Nanobody substitutions against a putative Entamoeba sedlin

The nanobody covered a helical stretch of a putative sedlin from Entamoeba, where exposed hydrophobic side chains lay next to a cluster of acidic ones, along with part of a nearby strand. All structures and binding effects described here were computed, and none was measured.

Target sequence: MQNTYFVIIGSNDRLLYEYPKESAMKYASDNEYVLNQFVILSALDFIEEKKKTTPKMYFKSIDVYGSHHLSAFVTSGNIKFVLMSTSKTDDTKGFFTAVYEDYVKIILNPFYELQTPIESEGLNTHIKQLLKQYKLE

Starting nanobody: EVQLVESGGGLVQPGGSLTLSCAASGFTFSDNYMAWYRQAPGKKRELVAAITTGGRTVYMDSVKGRFTISRDNAKNSVYLQMNSLRAEDTAVYYCARASRSSRRFDSWGQGTLVTVSS

Numbering is sequential along each chain and follows no antibody scheme. At the start, the binder's Tyr33, Ala50, Thr52, Val58 and Phe105 surrounded target Phe38. Binder Arg56 paired with target Asp13, Asp45 and Glu48, and binder Arg103 with target Asp63. Each variant was made by substituting nanobody residues in the running best.

1. Tyr33 to Asp in CDR1, with Thr53 to Leu in CDR2, was predicted to stabilize the complex. The tyrosine had rested against target Phe38 and Ser42. Aspartate kept the Phe38 contact and hydrogen-bonded to Ser42, despite lying near the like charge of target Asp45. The longer leucine leaned on Asp45, which threonine had only grazed, and binder Arg100 also gained a hydrogen bond to Ser42. Either substitution could have been responsible, and both were carried forward.

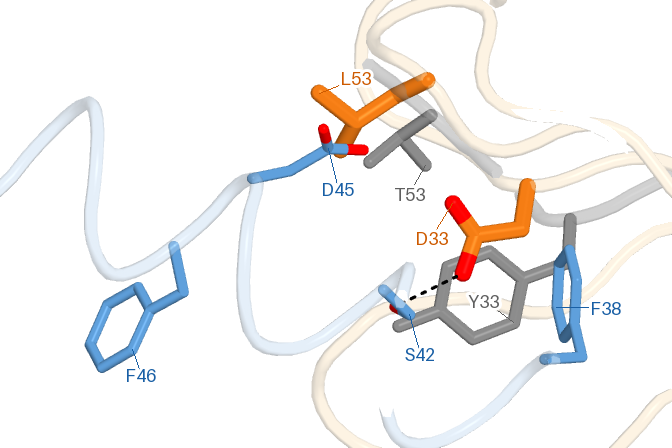
Tyr33 to Asp and Thr53 to Leu, with old side chains in gray, new ones in orange, and target Phe38, Ser42, Asp45 and Phe46 in blue. The close-ups each come from a single predicted structure, whose polar contacts are dashed; some don't hold up in repeat predictions, and the text doesn't count them.

2. Ile51 to Pro and Val58 to Leu, both in CDR2, left predicted binding about the same. Position 51 made only glancing contact with target Phe38 as either residue. Leucine kept valine's contacts with target Val34, Gln37 and Phe38 and added Leu41, but binder Asp33 and Arg100 lost their hydrogen bonds to target Ser42. Gains and losses may have cancelled, and neither substitution was kept.

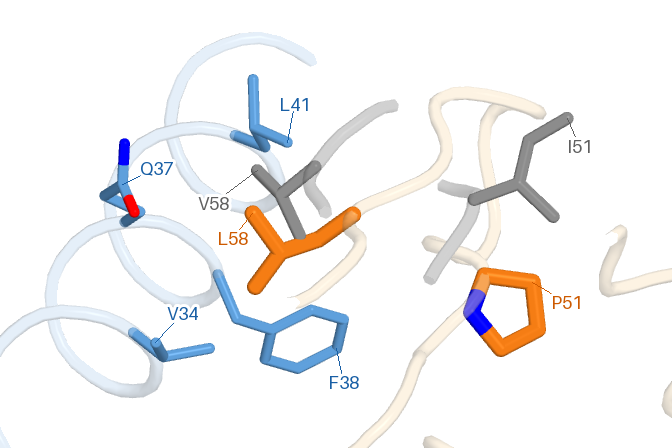
Val58 to Leu and Ile51 to Pro beside target Val34, Gln37, Phe38 and Leu41.

3. With Ala98 to Arg in CDR3, the variant was expected to be a stronger binder. Alanine had made no lasting contact, whereas arginine reached the target strand, forming a salt bridge with Asp63, hydrogen-bonding to the Val64 backbone and lying against Tyr65. Binder Arg103 gave up Asp63 and instead contacted target Val64 and hydrogen-bonded to the backbone of target Gly66. A long, positive side chain apparently suited this acidic stretch with its accessible backbone, and Arg98 joined the running best.

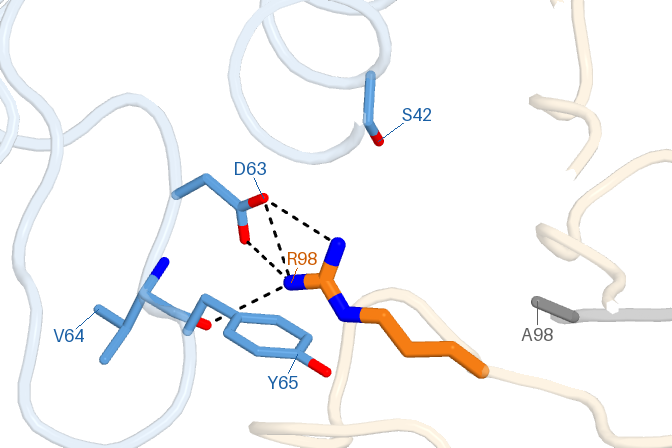
Ala98 to Arg with target Ser42, Asp63, Val64 and Tyr65.

4. Leu53 to Thr together with Arg98 to Ile was predicted to destabilize the complex greatly. Isoleucine touched target Phe38 and Tyr65 but could not replace arginine's polar bonds to Asp63 and Val64, and threonine again hardly reached target Asp45. The nanobody shifted, and its Arg103 lost hold of target Val64 and Gly66. Hydrophobic contact seemed poor compensation, though the two substitutions were not separated. Both were discarded.

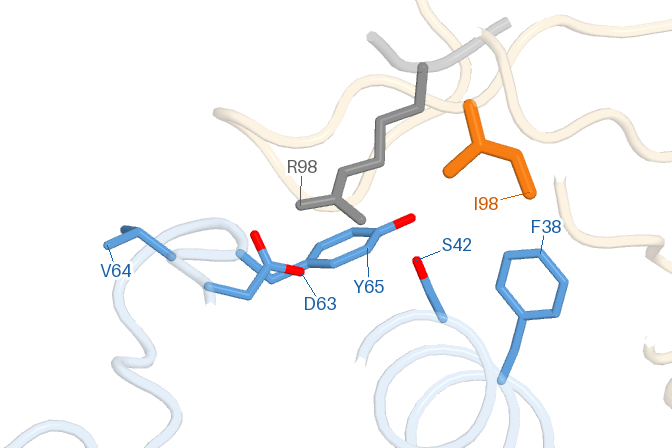
Arg98 to Ile among target Phe38, Ser42, Asp63, Val64 and Tyr65.

5. Thr52 to Ile and Leu53 to Ile in CDR2 gave what was expected to be a much weaker binder, and it was dropped. Thr52 had fitted against target Phe38, Leu41 and Ser42 while hydrogen-bonding to Asp45, which binder Leu53 also touched. The variant could not be placed reliably, so its contacts were unknown. Trading a hydroxyl for extra bulk at position 52 was one plausible cause.

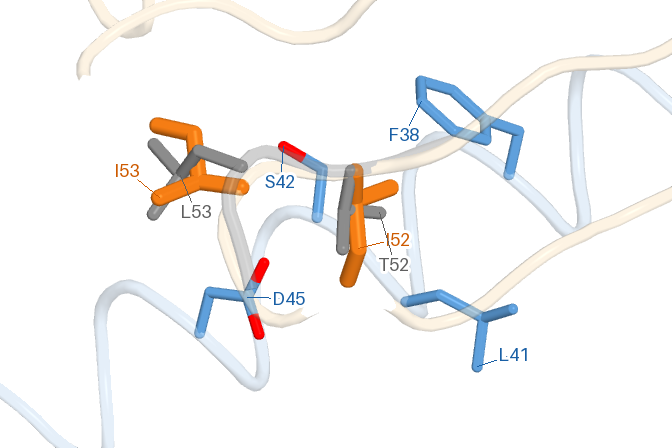
Thr52 to Ile and Leu53 to Ile, overlaid on the earlier pose, with target Phe38, Leu41, Ser42 and Asp45.

6. Arg103 to Val in CDR3 was predicted to destabilize the complex severely. Arginine had lain along target Val64 and Gly66, hydrogen-bonding to the Gly66 backbone, while valine merely brushed Tyr65 and Gly66. Binder Arg98 also lost its bond to Val64, and binder Leu53 and Arg104 came away from target Asp45 and Tyr65, respectively. The short, branched residue probably could not hold the loop against the strand, so Arg103 stayed.

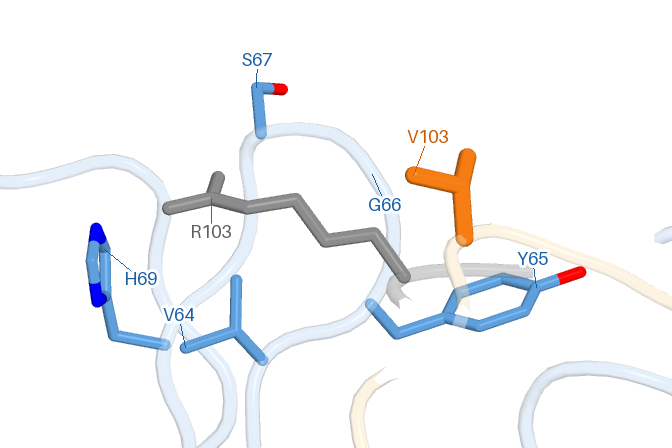
Arg103 to Val near target Val64, Tyr65, Gly66, Ser67 and His69.

7. The variant carrying only Thr52 to Tyr was expected to be a far weaker binder. No dependable bound arrangement emerged. Threonine had sat closely among target Phe38, Leu41 and Ser42, so an aromatic ring was probably too large, with its hydroxyl too far out to reproduce the bond to target Asp45. The running best kept Thr52.

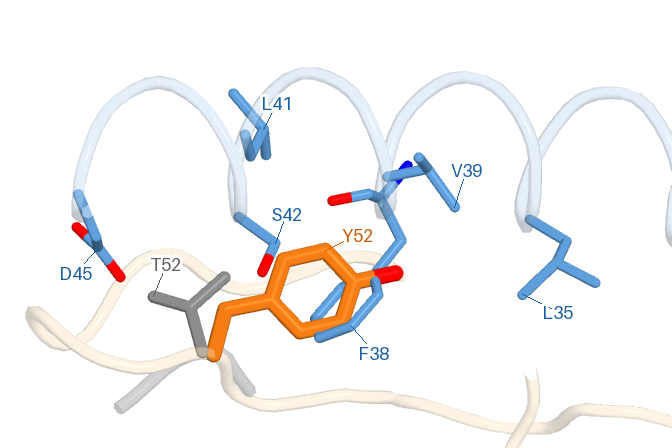
Thr52 to Tyr, superimposed on the earlier pose, with target residues including Phe38, Leu41, Ser42 and Asp45.

8. Combining Gly54 to Asn in CDR2 with Arg98 to Phe was predicted to destabilize the complex greatly. The glycine backbone had hydrogen-bonded to target Asp45, and arginine had engaged target Asp63, Val64 and Tyr65. Phenylalanine could supply neither the charge nor the side-chain hydrogen bond, and asparagine may have strained CDR2. The modelled placement was too uncertain to check either idea, and the pair was rejected.

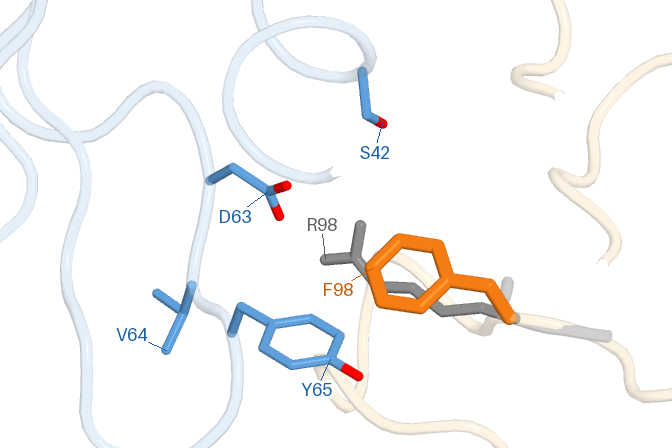
Arg98 to Phe, laid over the earlier pose, with target Ser42, Asp63, Val64 and Tyr65.

9. Val58 to Leu, this time alone, was expected to make a much weaker binder. Both side chains met target Val34, Gln37 and Phe38. Elsewhere, binder Met60 gained contact with Val34, but binder Leu47 and Arg98 lost hydrogen bonds to target Asn31 and Val64, respectively. The extra bulk may have nudged the interface, although the contacts did not explain why leucine had been tolerated alongside Pro51 in variant 2. Valine was retained.

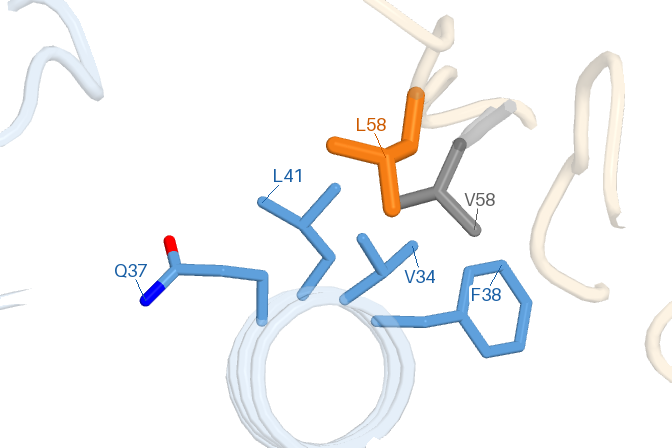
Val58 to Leu against target Val34, Gln37, Phe38 and Leu41.

10. Leu53 to Val with Arg100 to Ser in CDR3 was predicted to leave the stability of the complex essentially unchanged. Valine scarcely reached target Asp45, and serine lost arginine's contacts with target Ser42, Phe46 and Asp63. Binder Arg103 exchanged its bonds to target Gly66 for a salt bridge with Asp63, perhaps covering the loss. Arg100 thus looked dispensable despite its contacts, but the running best stood.

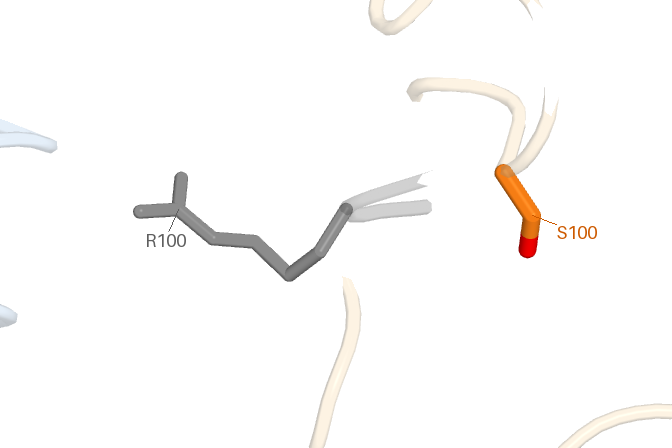
Arg100 to Ser, with the old binder laid onto the new pose and no target residue near enough to draw.

11. Arg98 to Ala plus Arg103 to Leu produced a variant expected to be a far weaker binder, and it was set aside. Alanine made no consistent contact, leucine rested only on target Tyr65, and binder Arg104 lost its contact with that ring. The salt bridge to target Asp63 and the hydrogen bonds to the Val64 and Gly66 backbone were gone. This agreed with variants 3 and 6, where each arginine had mattered separately.

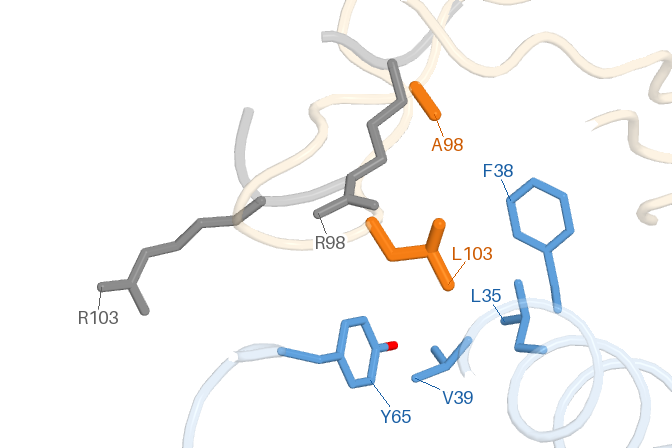
Arg103 to Leu and Arg98 to Ala, with the old binder overlaid on the new pose, near target Leu35, Phe38, Val39 and Tyr65.

12. Ser99 to Gly and Arg104 to Glu, both in CDR3, were predicted to stabilize the complex. Position 99 had no persistent target contact before or after, while glutamate kept arginine's contact with target Tyr65 and added Gly66. The backbone pairing with Gly66 passed from binder Arg103 to Ser102, and binder Arg98 left Tyr65 and gained a hydrogen bond to target Ser42. Glycine's flexibility or reduced repulsion within this arginine-rich loop may have helped it settle. Both substitutions entered the running best.

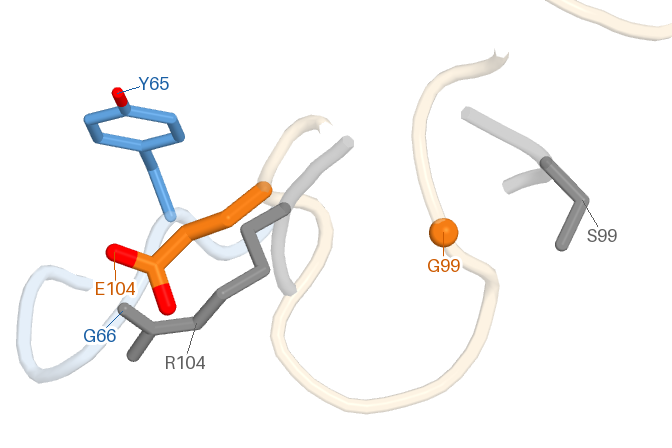
Arg104 to Glu and Ser99 to Gly with target Tyr65 and Gly66.

13. With Ala50 to Glu and Val58 to Ile in CDR2, the nanobody was expected to be a much weaker binder. Alanine had sat against target Phe38, and valine against Val34, Gln37 and Phe38. The new contacts could not be modelled with confidence. Burying a charge beside the aromatic ring or crowding the helix with isoleucine could each have been costly, and neither change was kept.

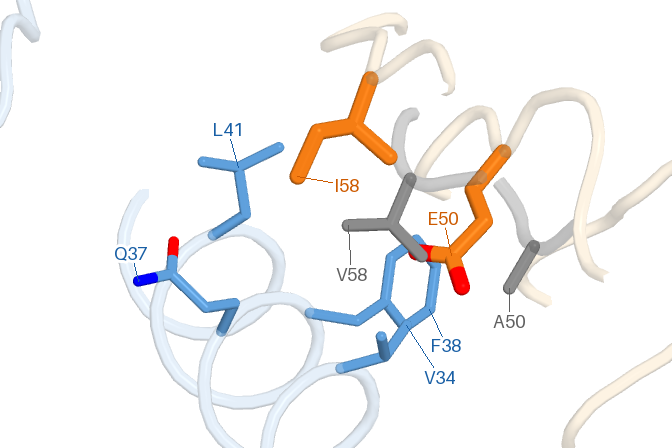
Val58 to Ile and Ala50 to Glu next to target Val34, Gln37, Phe38 and Leu41.

14. Gly54 to Ser with Arg98 to Gly was predicted to destabilize the complex. Serine preserved the backbone hydrogen bond to target Asp45 and added another from its side chain, but glycine lost arginine's links to target Ser42, Asp63 and Val64. Binder Leu53 and Phe105 also slipped off target Asp45 and Leu35, respectively. Given variant 3, the missing arginine was the likelier cause, though it was not isolated here. The running best was unchanged.

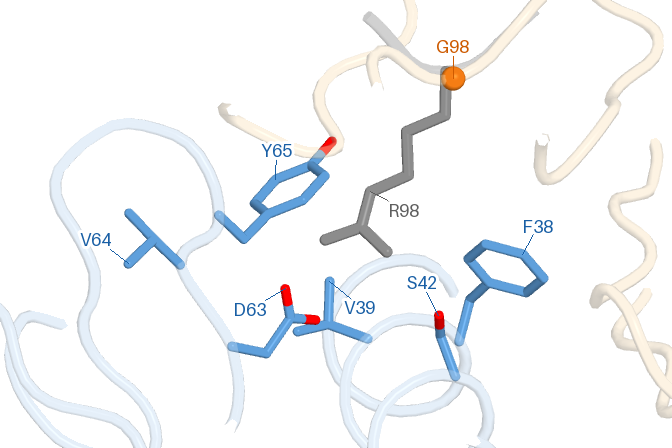
Arg98 to Gly with target Phe38, Val39, Ser42, Asp63, Val64 and Tyr65.

15. Glu104 to Asp was expected to yield a far weaker binder. The charge was the same, but the shorter side chain only skimmed target Tyr65 and no longer met Gly66. Binder Arg98, Ser102 and Arg103 lost their respective bonds to target Ser42, Gly66 and Asp63. Since arginine and glutamate had both reached Tyr65, length seemed to matter here, and negative charge alone was not enough. Glu104 stayed.

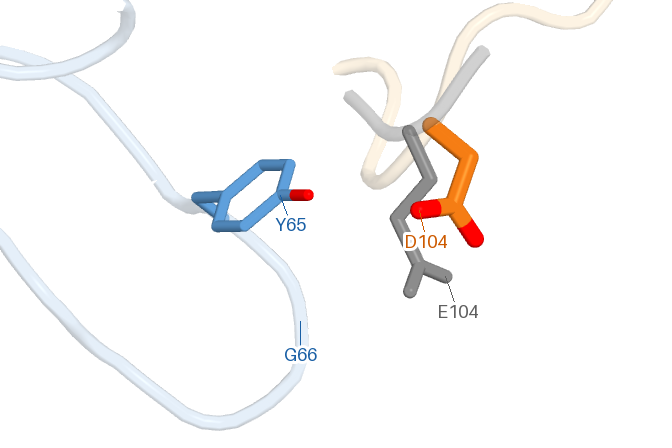
Glu104 to Asp beside target Tyr65 and Gly66.

16. Arg56 to Pro in CDR2 was predicted to destabilize the complex sharply. Arginine had formed salt bridges with target Asp13, Asp45 and Glu48 while lying across Leu41 and Leu44, and proline kept only the Leu41 contact. CDR3 also rearranged its bonds to the strand. Leaving the acidic cluster without its positive partner was the probable cause, possibly aggravated by proline's rigid backbone, and the variant was discarded.

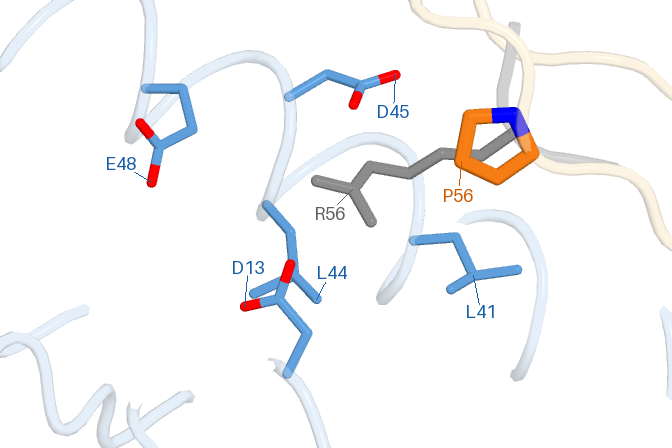
Arg56 to Pro with target Asp13, Leu41, Leu44, Asp45 and Glu48.

The best design overall was variant 12, carrying Tyr33 to Asp, Thr53 to Leu, Ala98 to Arg, Ser99 to Gly and Arg104 to Glu. It was expected to be a much stronger binder than the starting nanobody, and its interface was modelled with confidence.

Final nanobody: EVQLVESGGGLVQPGGSLTLSCAASGFTFSDNDMAWYRQAPGKKRELVAAITLGGRTVYMDSVKGRFTISRDNAKNSVYLQMNSLRAEDTAVYYCARRGRSSREFDSWGQGTLVTVSS

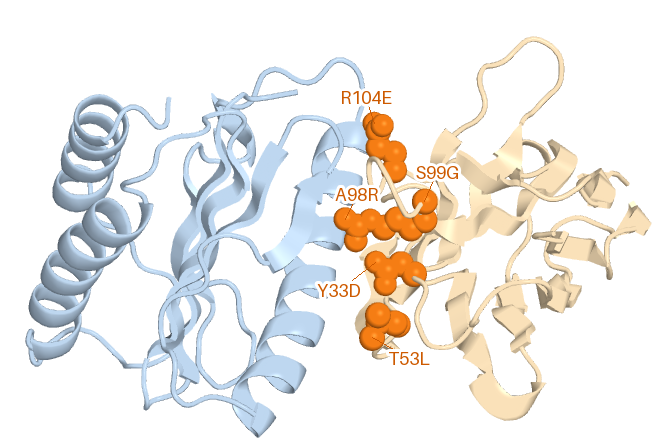
The whole final complex, with the target in pale blue, the binder in pale orange and the side chains that differ from the start as orange spheres.

On the helix, the predictions favored a close fit around target Phe38, with compact residues at binder Ala50, Thr52 and Val58 and the ring of Phe105 also in contact. The acidic cluster around target Asp45 suited a long positive side chain at binder position 56, supported by hydrogen bonds from Thr52 and the Gly54 backbone. Binder Asp33 and Leu53 were favored as a pair.

Along target Asp63 to Gly66, the predictions favored arginines at binder positions 98 and 103, able to engage both the carboxylate and the backbone. Position 104 did best with enough length to reach target Tyr65, as glutamate paired with binder Gly99. The changes to avoid were extra bulk at 52 and usually at 58, shortening Glu104, and replacing Arg56, Arg98 or Arg103 with nonpolar residues. A charge at 50 was also suspect, though it was never tested alone.